Q: The target is RNA 2',3'-cyclic phosphodiesterase from Caldanaerobius, possibly just one domain of it: MRTFIAVHLNQEAIDDLTNMQKYLKGNNVKARYTPEDNFHITLKFLGEIEYADIQRIYDALKDKFTDIKPFYIRLNKVGYFPGDKNIRVLWAGVSDKKRGLNALYNVINRELSGIGYSEDKRPFRSHVTIAREVEKNSEIIKVIKGYKFTSGEFLIDRISLMDSRIDGNKRVYTPLFDIRL

The starting minibinder is: MLFDEKSFKNLSEEEVLKIMKEFFEKNGLDYSLFSDRELLEMYPFMIENKYILIDFVQEIEFERR

Backbone model:
Amino acid sequence: MRTFIAVHLNQEAIDDLTNMQKYLKGNNVKARYTPEDNFHITLKFLGEIEYADIQRIYDALKDKFTDIKPFYIRLNKVGYFPGDKNIRVLWAGVSDKKRGLNALYNVINRELSGIGYSEDKRPFRSHVTIAREVEKNSEIIKVIKGYKFTSGEFLIDRISLMDSRIDGNKRVYTPLFDIRL
Amino acid sequence: MLFDEKSFKNLSEEEVLKIMKEFFEKNGLDYSLFSDRELLEMYPFMIENKYILIDFVQEIEFERR
Repeated sequence: MRTFIAVHLNQEAIDDLTNMQKYLKGNNVKARYTPEDNFHITLKFLGEIEYADIQRIYDALKDKFTDIKPFYIRLNKVGYFPGDKNIRVLWAGVSDKKRGLNALYNVINRELSGIGYSEDKRPFRSHVTIAREVEKNSEIIKVIKGYKFTSGEFLIDRISLMDSRIDGNKRVYTPLFDIRL
Repeated sequence: MLFDEKSFKNLSEEEVLKIMKEFFEKNGLDYSLFSDRELLEMYPFMIENKYILIDFVQEIEFERR
């Protein structure tokens, strides 16, 4: 099973993202839009794991976040990742004044390196993917230059190990476990 | 255009492609998943912030399955 560790958004932040998607769809911007149920912030990709590895990962992490209290973040500006004909990824940035996501990332990397997962020593950067393979046009330029999310802060109080698989013609993310902060 | 022309700063496309492919190899990334044109489009982005580039290439590699 292909897996990653993530944190979740609240409904107000999700609604803000879907409202941007509705704006783009209403202006005939073709893209692979992220399904509402799939919005998240990735902390670490684990790749292919075996069913037995779920318990190993949980046991490595379950008691390691006691020094990290729940914290607030918010969506901020829009960014992109380039492609040839299209924008490959359109994303929302995250404002994290307490650097709580960085703290989670550092614990996860350290503890999973102890059970054989590669440690990523790069500075952590966070985002929420809004759409992929986005048609280039003037509406995307407007969004990237100046779109403002109106949702407030939302609480990060858990991390999840997520399963990623294709069910029919759509990608489905399913939590395998949660760890509360 | 969404963005101005790519800024190669006196480098040929061949030189930029070499830089990008070496960058991918050094960081354990698979440039065979991207066309040469896509790699050229990434170059100004890599110069501005290489860590964002690595993050999105890893995401694209993960999501291709």

A: All structures and outcomes here come from computation, not from experimental measurement.

Q: The first round is F62I. Is that bad news for binding?

A: Yes, predicted binding suffers. In the binder's third helix, Phe62 rests against the target's Arg2, Thr3, Phe4, Phe45 and Ser164, with a backbone hydrogen bond to Arg2. Isoleucine reaches only Arg2 and Phe45 and loses that bond, while other contacts rearrange. The site seems to need the breadth of a ring. The starting design remains the parent, the best so far, on which each round builds.

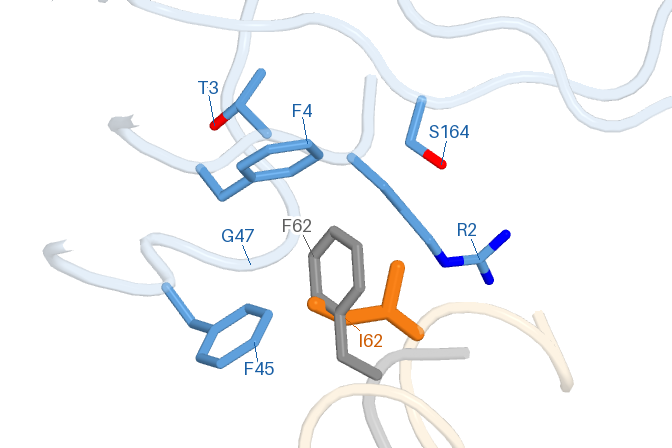
F62I beside target Arg2, Thr3, Phe4, Phe45 and Ser164, with the old side chain gray, the new one orange and target residues blue. These views use one predicted model apiece and draw its polar contacts as dashes; some don't hold up in repeat predictions, and the text doesn't count them.

Q: Does N49Q help or hurt?

A: It hurts in the prediction, so the parent stays. The binder's loop residue Asn49 only grazes target Arg125, and the longer glutamine finds no lasting partner. Binder Arg64 also comes near target Arg88, a potentially repulsive pairing, but these small changes don't clearly explain the drop.

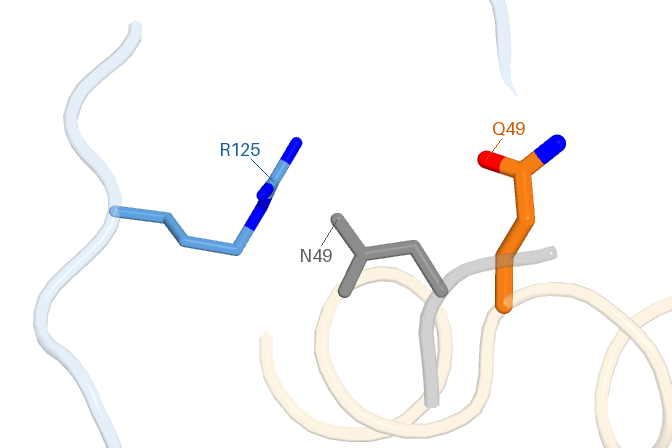
N49Q near target Arg125.

Q: Does the variant with E38Y and Y51I lose affinity for the target?

A: Yes, it loses a great deal of predicted affinity, and neither mutation is kept. Glu38, in the binder's second helix, forms a salt bridge with target Arg88. Tyrosine hydrogen-bonds to that arginine and touches target Phe81, but supplies no negative charge. In the third helix, Y51I keeps contact with target Pro123 while trading Arg122 for Arg125. The lost salt bridge is a plausible cause, though either mutation could contribute.

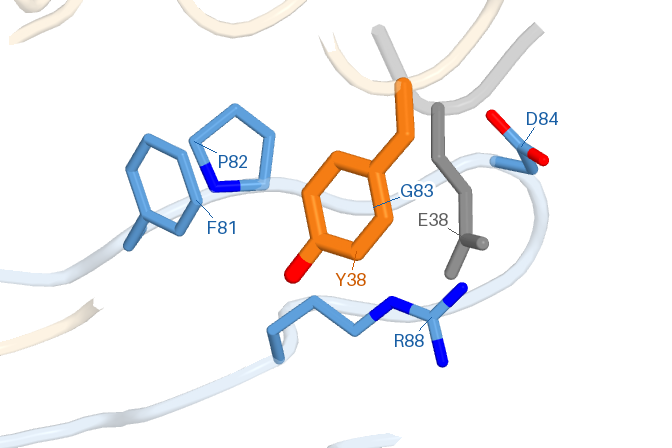
E38Y with target Phe81, Pro82, Gly83, Asp84 and Arg88.

Q: I'm deciding whether to order the I52R variant. Does it bind better or worse than the parent?

A: Better; predicted binding improves, and it becomes the parent. Ile52, in the binder's third helix, touches only target Arg125. Arginine keeps that contact, reaches target Trp91 and hydrogen-bonds to the backbone of target Ser126. Its length and polar tip apparently outweigh the cost of placing a positive charge beside Arg125.

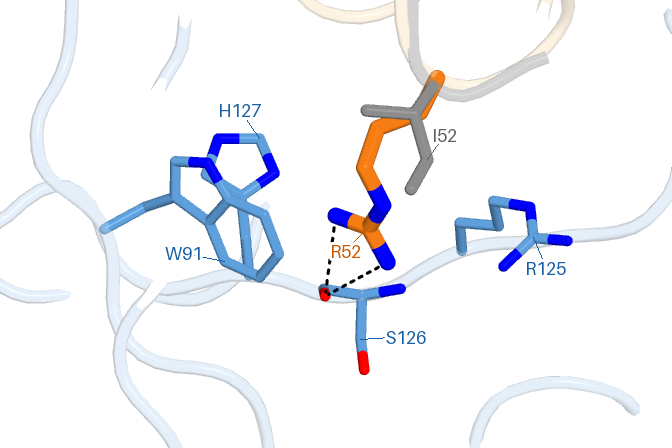
I52R with target Trp91, Arg125, Ser126 and His127.

Q: Is E59D likely to be harmful to binding?

A: No, it is predicted to be about neutral, and the parent is unchanged. Glu59, in the binder's third helix, hydrogen-bonds to target His127 and Thr129, touches target Phe45 and forms a salt bridge with target Arg132. The shorter aspartate keeps the Phe45 contact and the bridge but loses those hydrogen bonds, which suggests they add little overall.

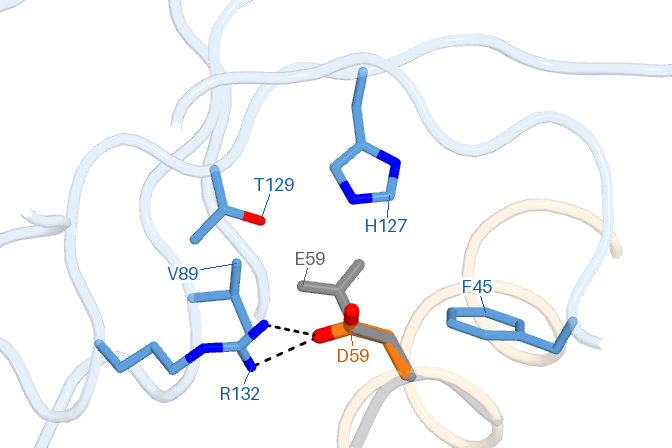
E59D with target Phe45, Val89, His127, Thr129 and Arg132.

Q: Real talk, is R52T bad news?

A: Yes, modelled binding suffers, so the binder keeps Arg52. Threonine just brushes target Arg125, giving up both the Trp91 contact and the bond to the Ser126 backbone. It removes the like-charge pairing and still does worse. Together with the original isoleucine, this suggests that short, branched side chains lack the reach needed here.

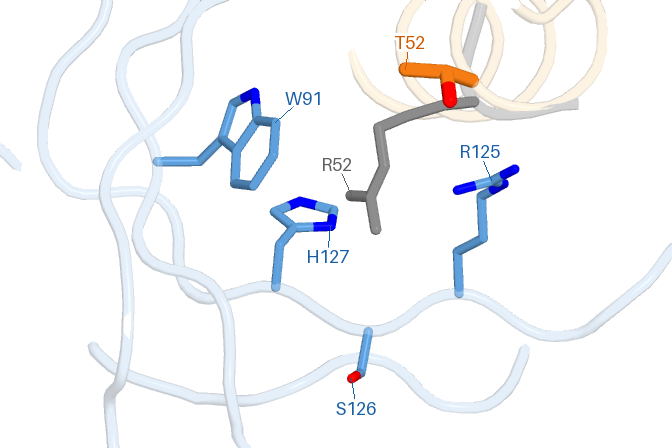
R52T with target Trp91, Arg125, Ser126 and His127.

Q: Does E38W help or hurt?

A: It hurts badly in the prediction and is dropped. Like the glutamate, tryptophan lies against target Gly83 and Asp84, and it adds Phe81, but the salt bridge to Arg88 disappears. A new hydrogen bond from binder Ser35 to target Asp84 doesn't make up the difference. Both aromatic replacements appear in much poorer designs, so binder position 38 probably needs its negative charge, tolerates bulk poorly, or both.

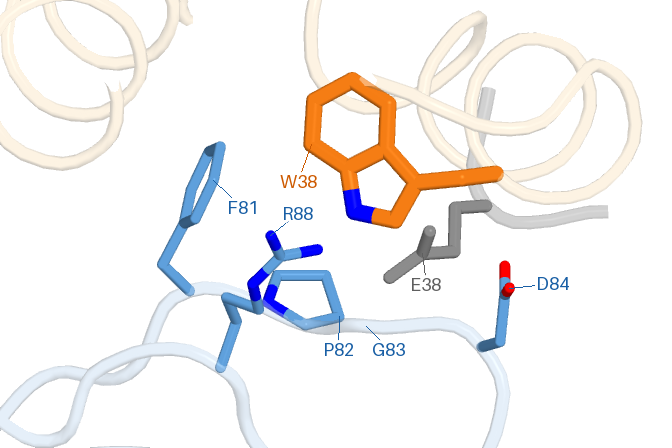
E38W with target Phe81, Pro82, Gly83, Asp84 and Arg88.

Q: Does the R65K variant lose affinity?

A: No, predicted affinity is roughly preserved, and the parent stays. The binder's last residue, Arg65, lies against target Arg2, positive beside positive. Lysine keeps both the contact and the charge, so the target meets much the same chemistry.

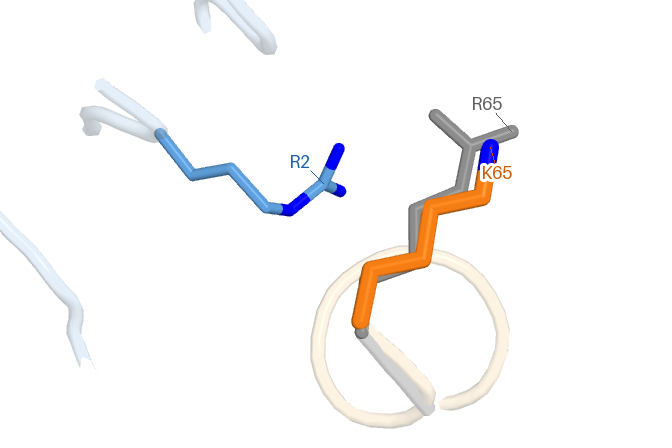
R65K beside target Arg2.

Q: Suppose I order F45M with F62T. Is that better or worse than the parent?

A: Far worse by prediction, and the pair is discarded. In the parent, the binder's Phe45, in its second helix, touches target Phe81 and Pro82, while its Phe62 covers the patch around target Arg2 and Phe4. The variant has no reliable modelled placement, so its contacts can't be described. Removing both rings may cost too much hydrophobic surface. That fits the F62I result, but the two effects can't be separated.

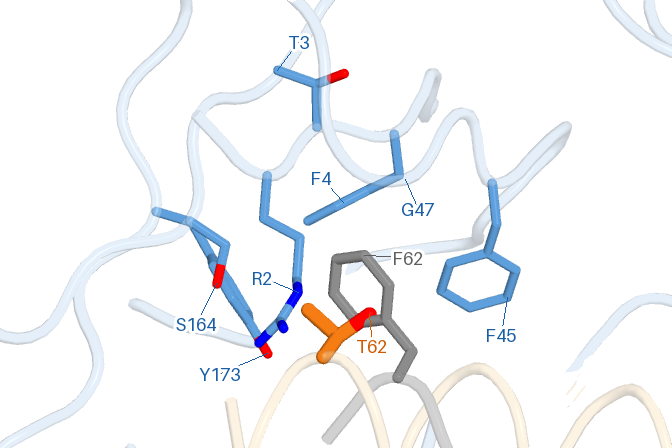
F62T with target Arg2, Thr3, Phe4, Phe45, Ser164 and Tyr173.

Q: Are L53F and F56L together likely to be harmful?

A: No, they are predicted to be beneficial, and both enter the parent. They sit about a turn apart in the binder's third helix. Phe53 touches target Phe81, as the leucine did. Leu56 keeps the old ring's contacts with target Phe81, Trp91 and His127 but lets go of Val89. Binder Val57 now reaches Phe81 too, and hydrogen bonds appear from binder Asn27 to target Arg122 and from binder Asp55 to target His127. Moving the bulk along the helix may seat it better, though neither mutation can be credited alone.

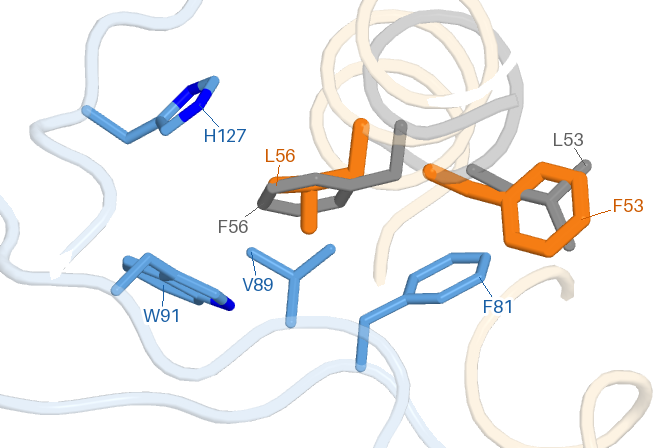
L53F and F56L with target Phe81, Val89, Trp91 and His127.

Q: Is L56S combined with R65Y bad news for binding?

A: Yes, predicted binding suffers severely, and the parent stands. Ser56 still touches target Phe81 but loses Trp91 and His127. Tyr65 stays against target Arg2 without the charge repulsion, and its backbone bonds to target Arg171. The whole binder also shifts, losing the link between its Asn27 and target Arg122. A small polar residue in an aromatic patch is the likelier culprit, but that is an inference from a double mutant.

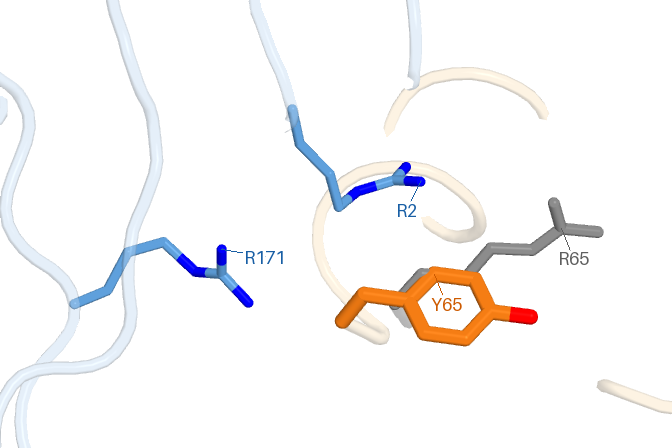
R65Y with target Arg2 and Arg171.

Q: Does pairing N49D with E59S help or hurt?

A: It helps, according to the prediction, and gives a new parent. Binder Asn49 has no stable partner, whereas Asp49 forms a salt bridge with target Arg125, something the neutral glutamine could not offer. Ser59 gives up the glutamate's contacts with target Phe45, His127 and Thr129, and its salt bridge to Arg132 becomes a hydrogen bond. Binder Leu2 also gains contact with target Ile144. The new bridge is an appealing explanation, but the mutations arrive together, so their shares are unknown.

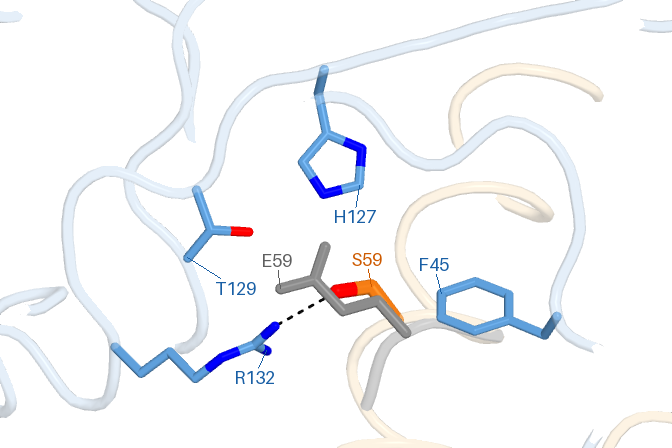
E59S with target Phe45, His127, Thr129 and Arg132.

Q: Does the variant carrying M42F and F45V lose affinity?

A: No, computed affinity is about the same, and neither is carried forward. In the binder's second helix, Phe42 keeps methionine's contact with target Phe81 and adds Pro82. Val45 keeps Pro82 but loses the old ring's contact with target Tyr80. The gain and loss may cancel. Either way, the binder can do without a ring at position 45, at least in this combination.

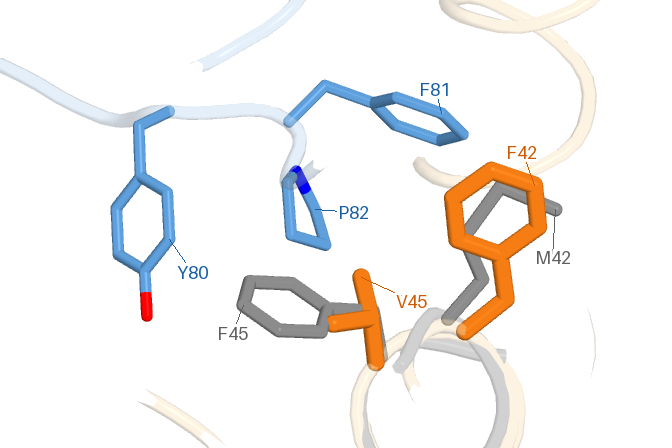
M42F and F45V with target Tyr80, Phe81 and Pro82.

Q: If I order S59W, should I expect better or worse binding than the parent's?

A: Worse; predicted binding drops, so the binder keeps Ser59. Tryptophan touches target Phe45, Val89, His127, Thr129 and Arg132, but loses serine's hydrogen bond to Arg132. More contact is not necessarily better. Glutamate, aspartate and serine all give that arginine an oxygen to pair with, whereas the large ring offers none and may crowd the site.

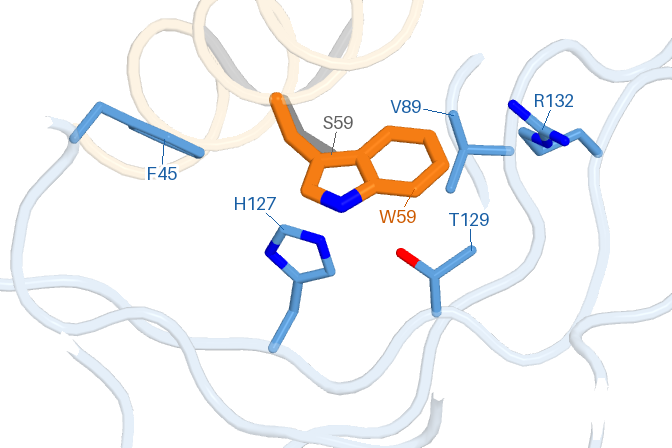
S59W with target Phe45, Val89, His127, Thr129 and Arg132.

Q: Is L2V with Y51F likely to be harmful?

A: No, the pair is predicted to be neutral and isn't adopted. Leu2, in the binder's opening loop, touches target Tyr80, Ile141, Ile144 and Lys145, while valine holds no consistent contact. Phe51 lies against target Arg122, Pro123 and Arg125 just as tyrosine does. Unless the effects offset each other, neither the leucine's contacts nor the tyrosine's hydroxyl matters much.

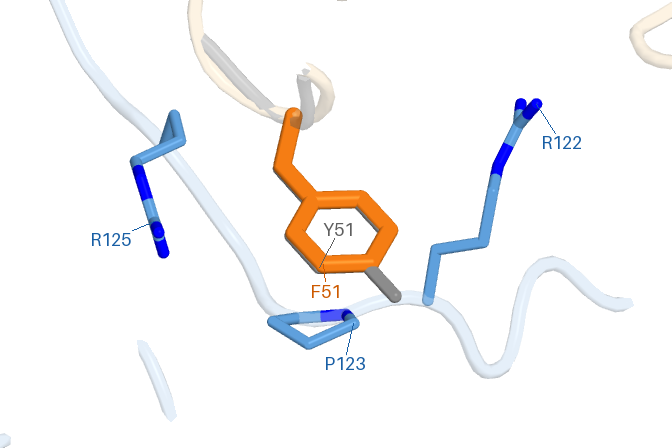
Y51F with target Arg122, Pro123 and Arg125.

Q: Real talk, is R64K bad news?

A: No, the predicted news is neutral, and the parent stays. Arg64, at the end of the binder's third helix, sits near the positive target Arg88, and lysine preserves that pairing. Neighboring binder Arg65 loses its backbone bond to target Arg171 but also its like-charge approach to target Arg2, with little net effect.

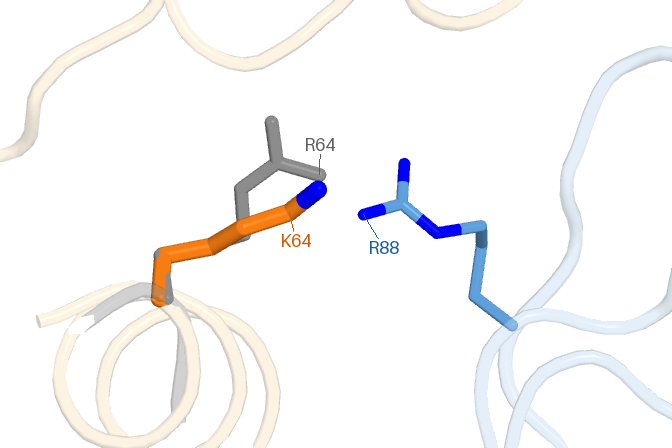
R64K near target Arg88.

Q: Which design is best overall?

A: The one carrying N49D, I52R, L53F, F56L and E59S. It is predicted to bind far better than the start, and its interface is modelled with confidence: MLFDEKSFKNLSEEEVLKIMKEFFEKNGLDYSLFSDRELLEMYPFMIEDKYRFIDLVQSIEFERR

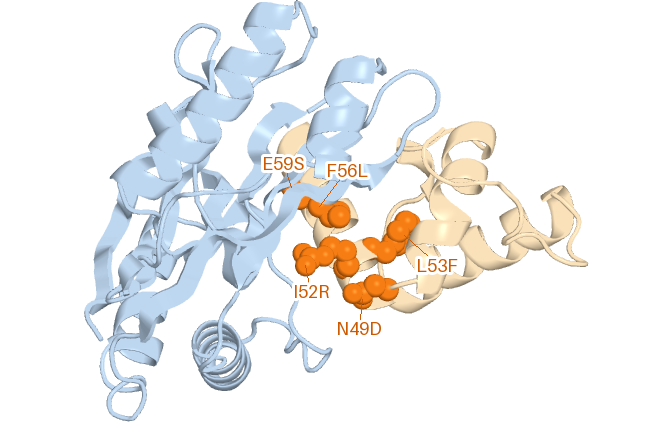
The whole final complex, with the target pale blue, the binder pale orange and side chains that differ from the start as orange spheres.

Q: What does this target want from a binder?

A: The predictions favor a hydrophobic helical face with polar partners for the surrounding target arginines. On the binder, they favor phenylalanine at 62 against target Phe4 and Phe45, and the combination of Phe53 and Leu56 over the target's Phe81 and Trp91 patch. Position 52 does best with arginine, long enough to reach target Trp91 and the Ser126 backbone.

Among polar contacts, they favor binder Glu38 facing target Arg88, and binder Asp49 facing target Arg125 together with Ser59 facing target Arg132. Acids at 59 also appear workable. Binder Glu63 pairs with target Arg132 and Arg171, though its importance is untested.

The substitutions at binder positions 2, 42 and 64 cost little, as do valine at 45, phenylalanine at 51 and lysine at 65, some of them seen only in pairs. The predictions argue against aromatics at 38, glutamine at 49, short branched residues at 52 or 62, tryptophan at 59 and, less certainly, serine at 56.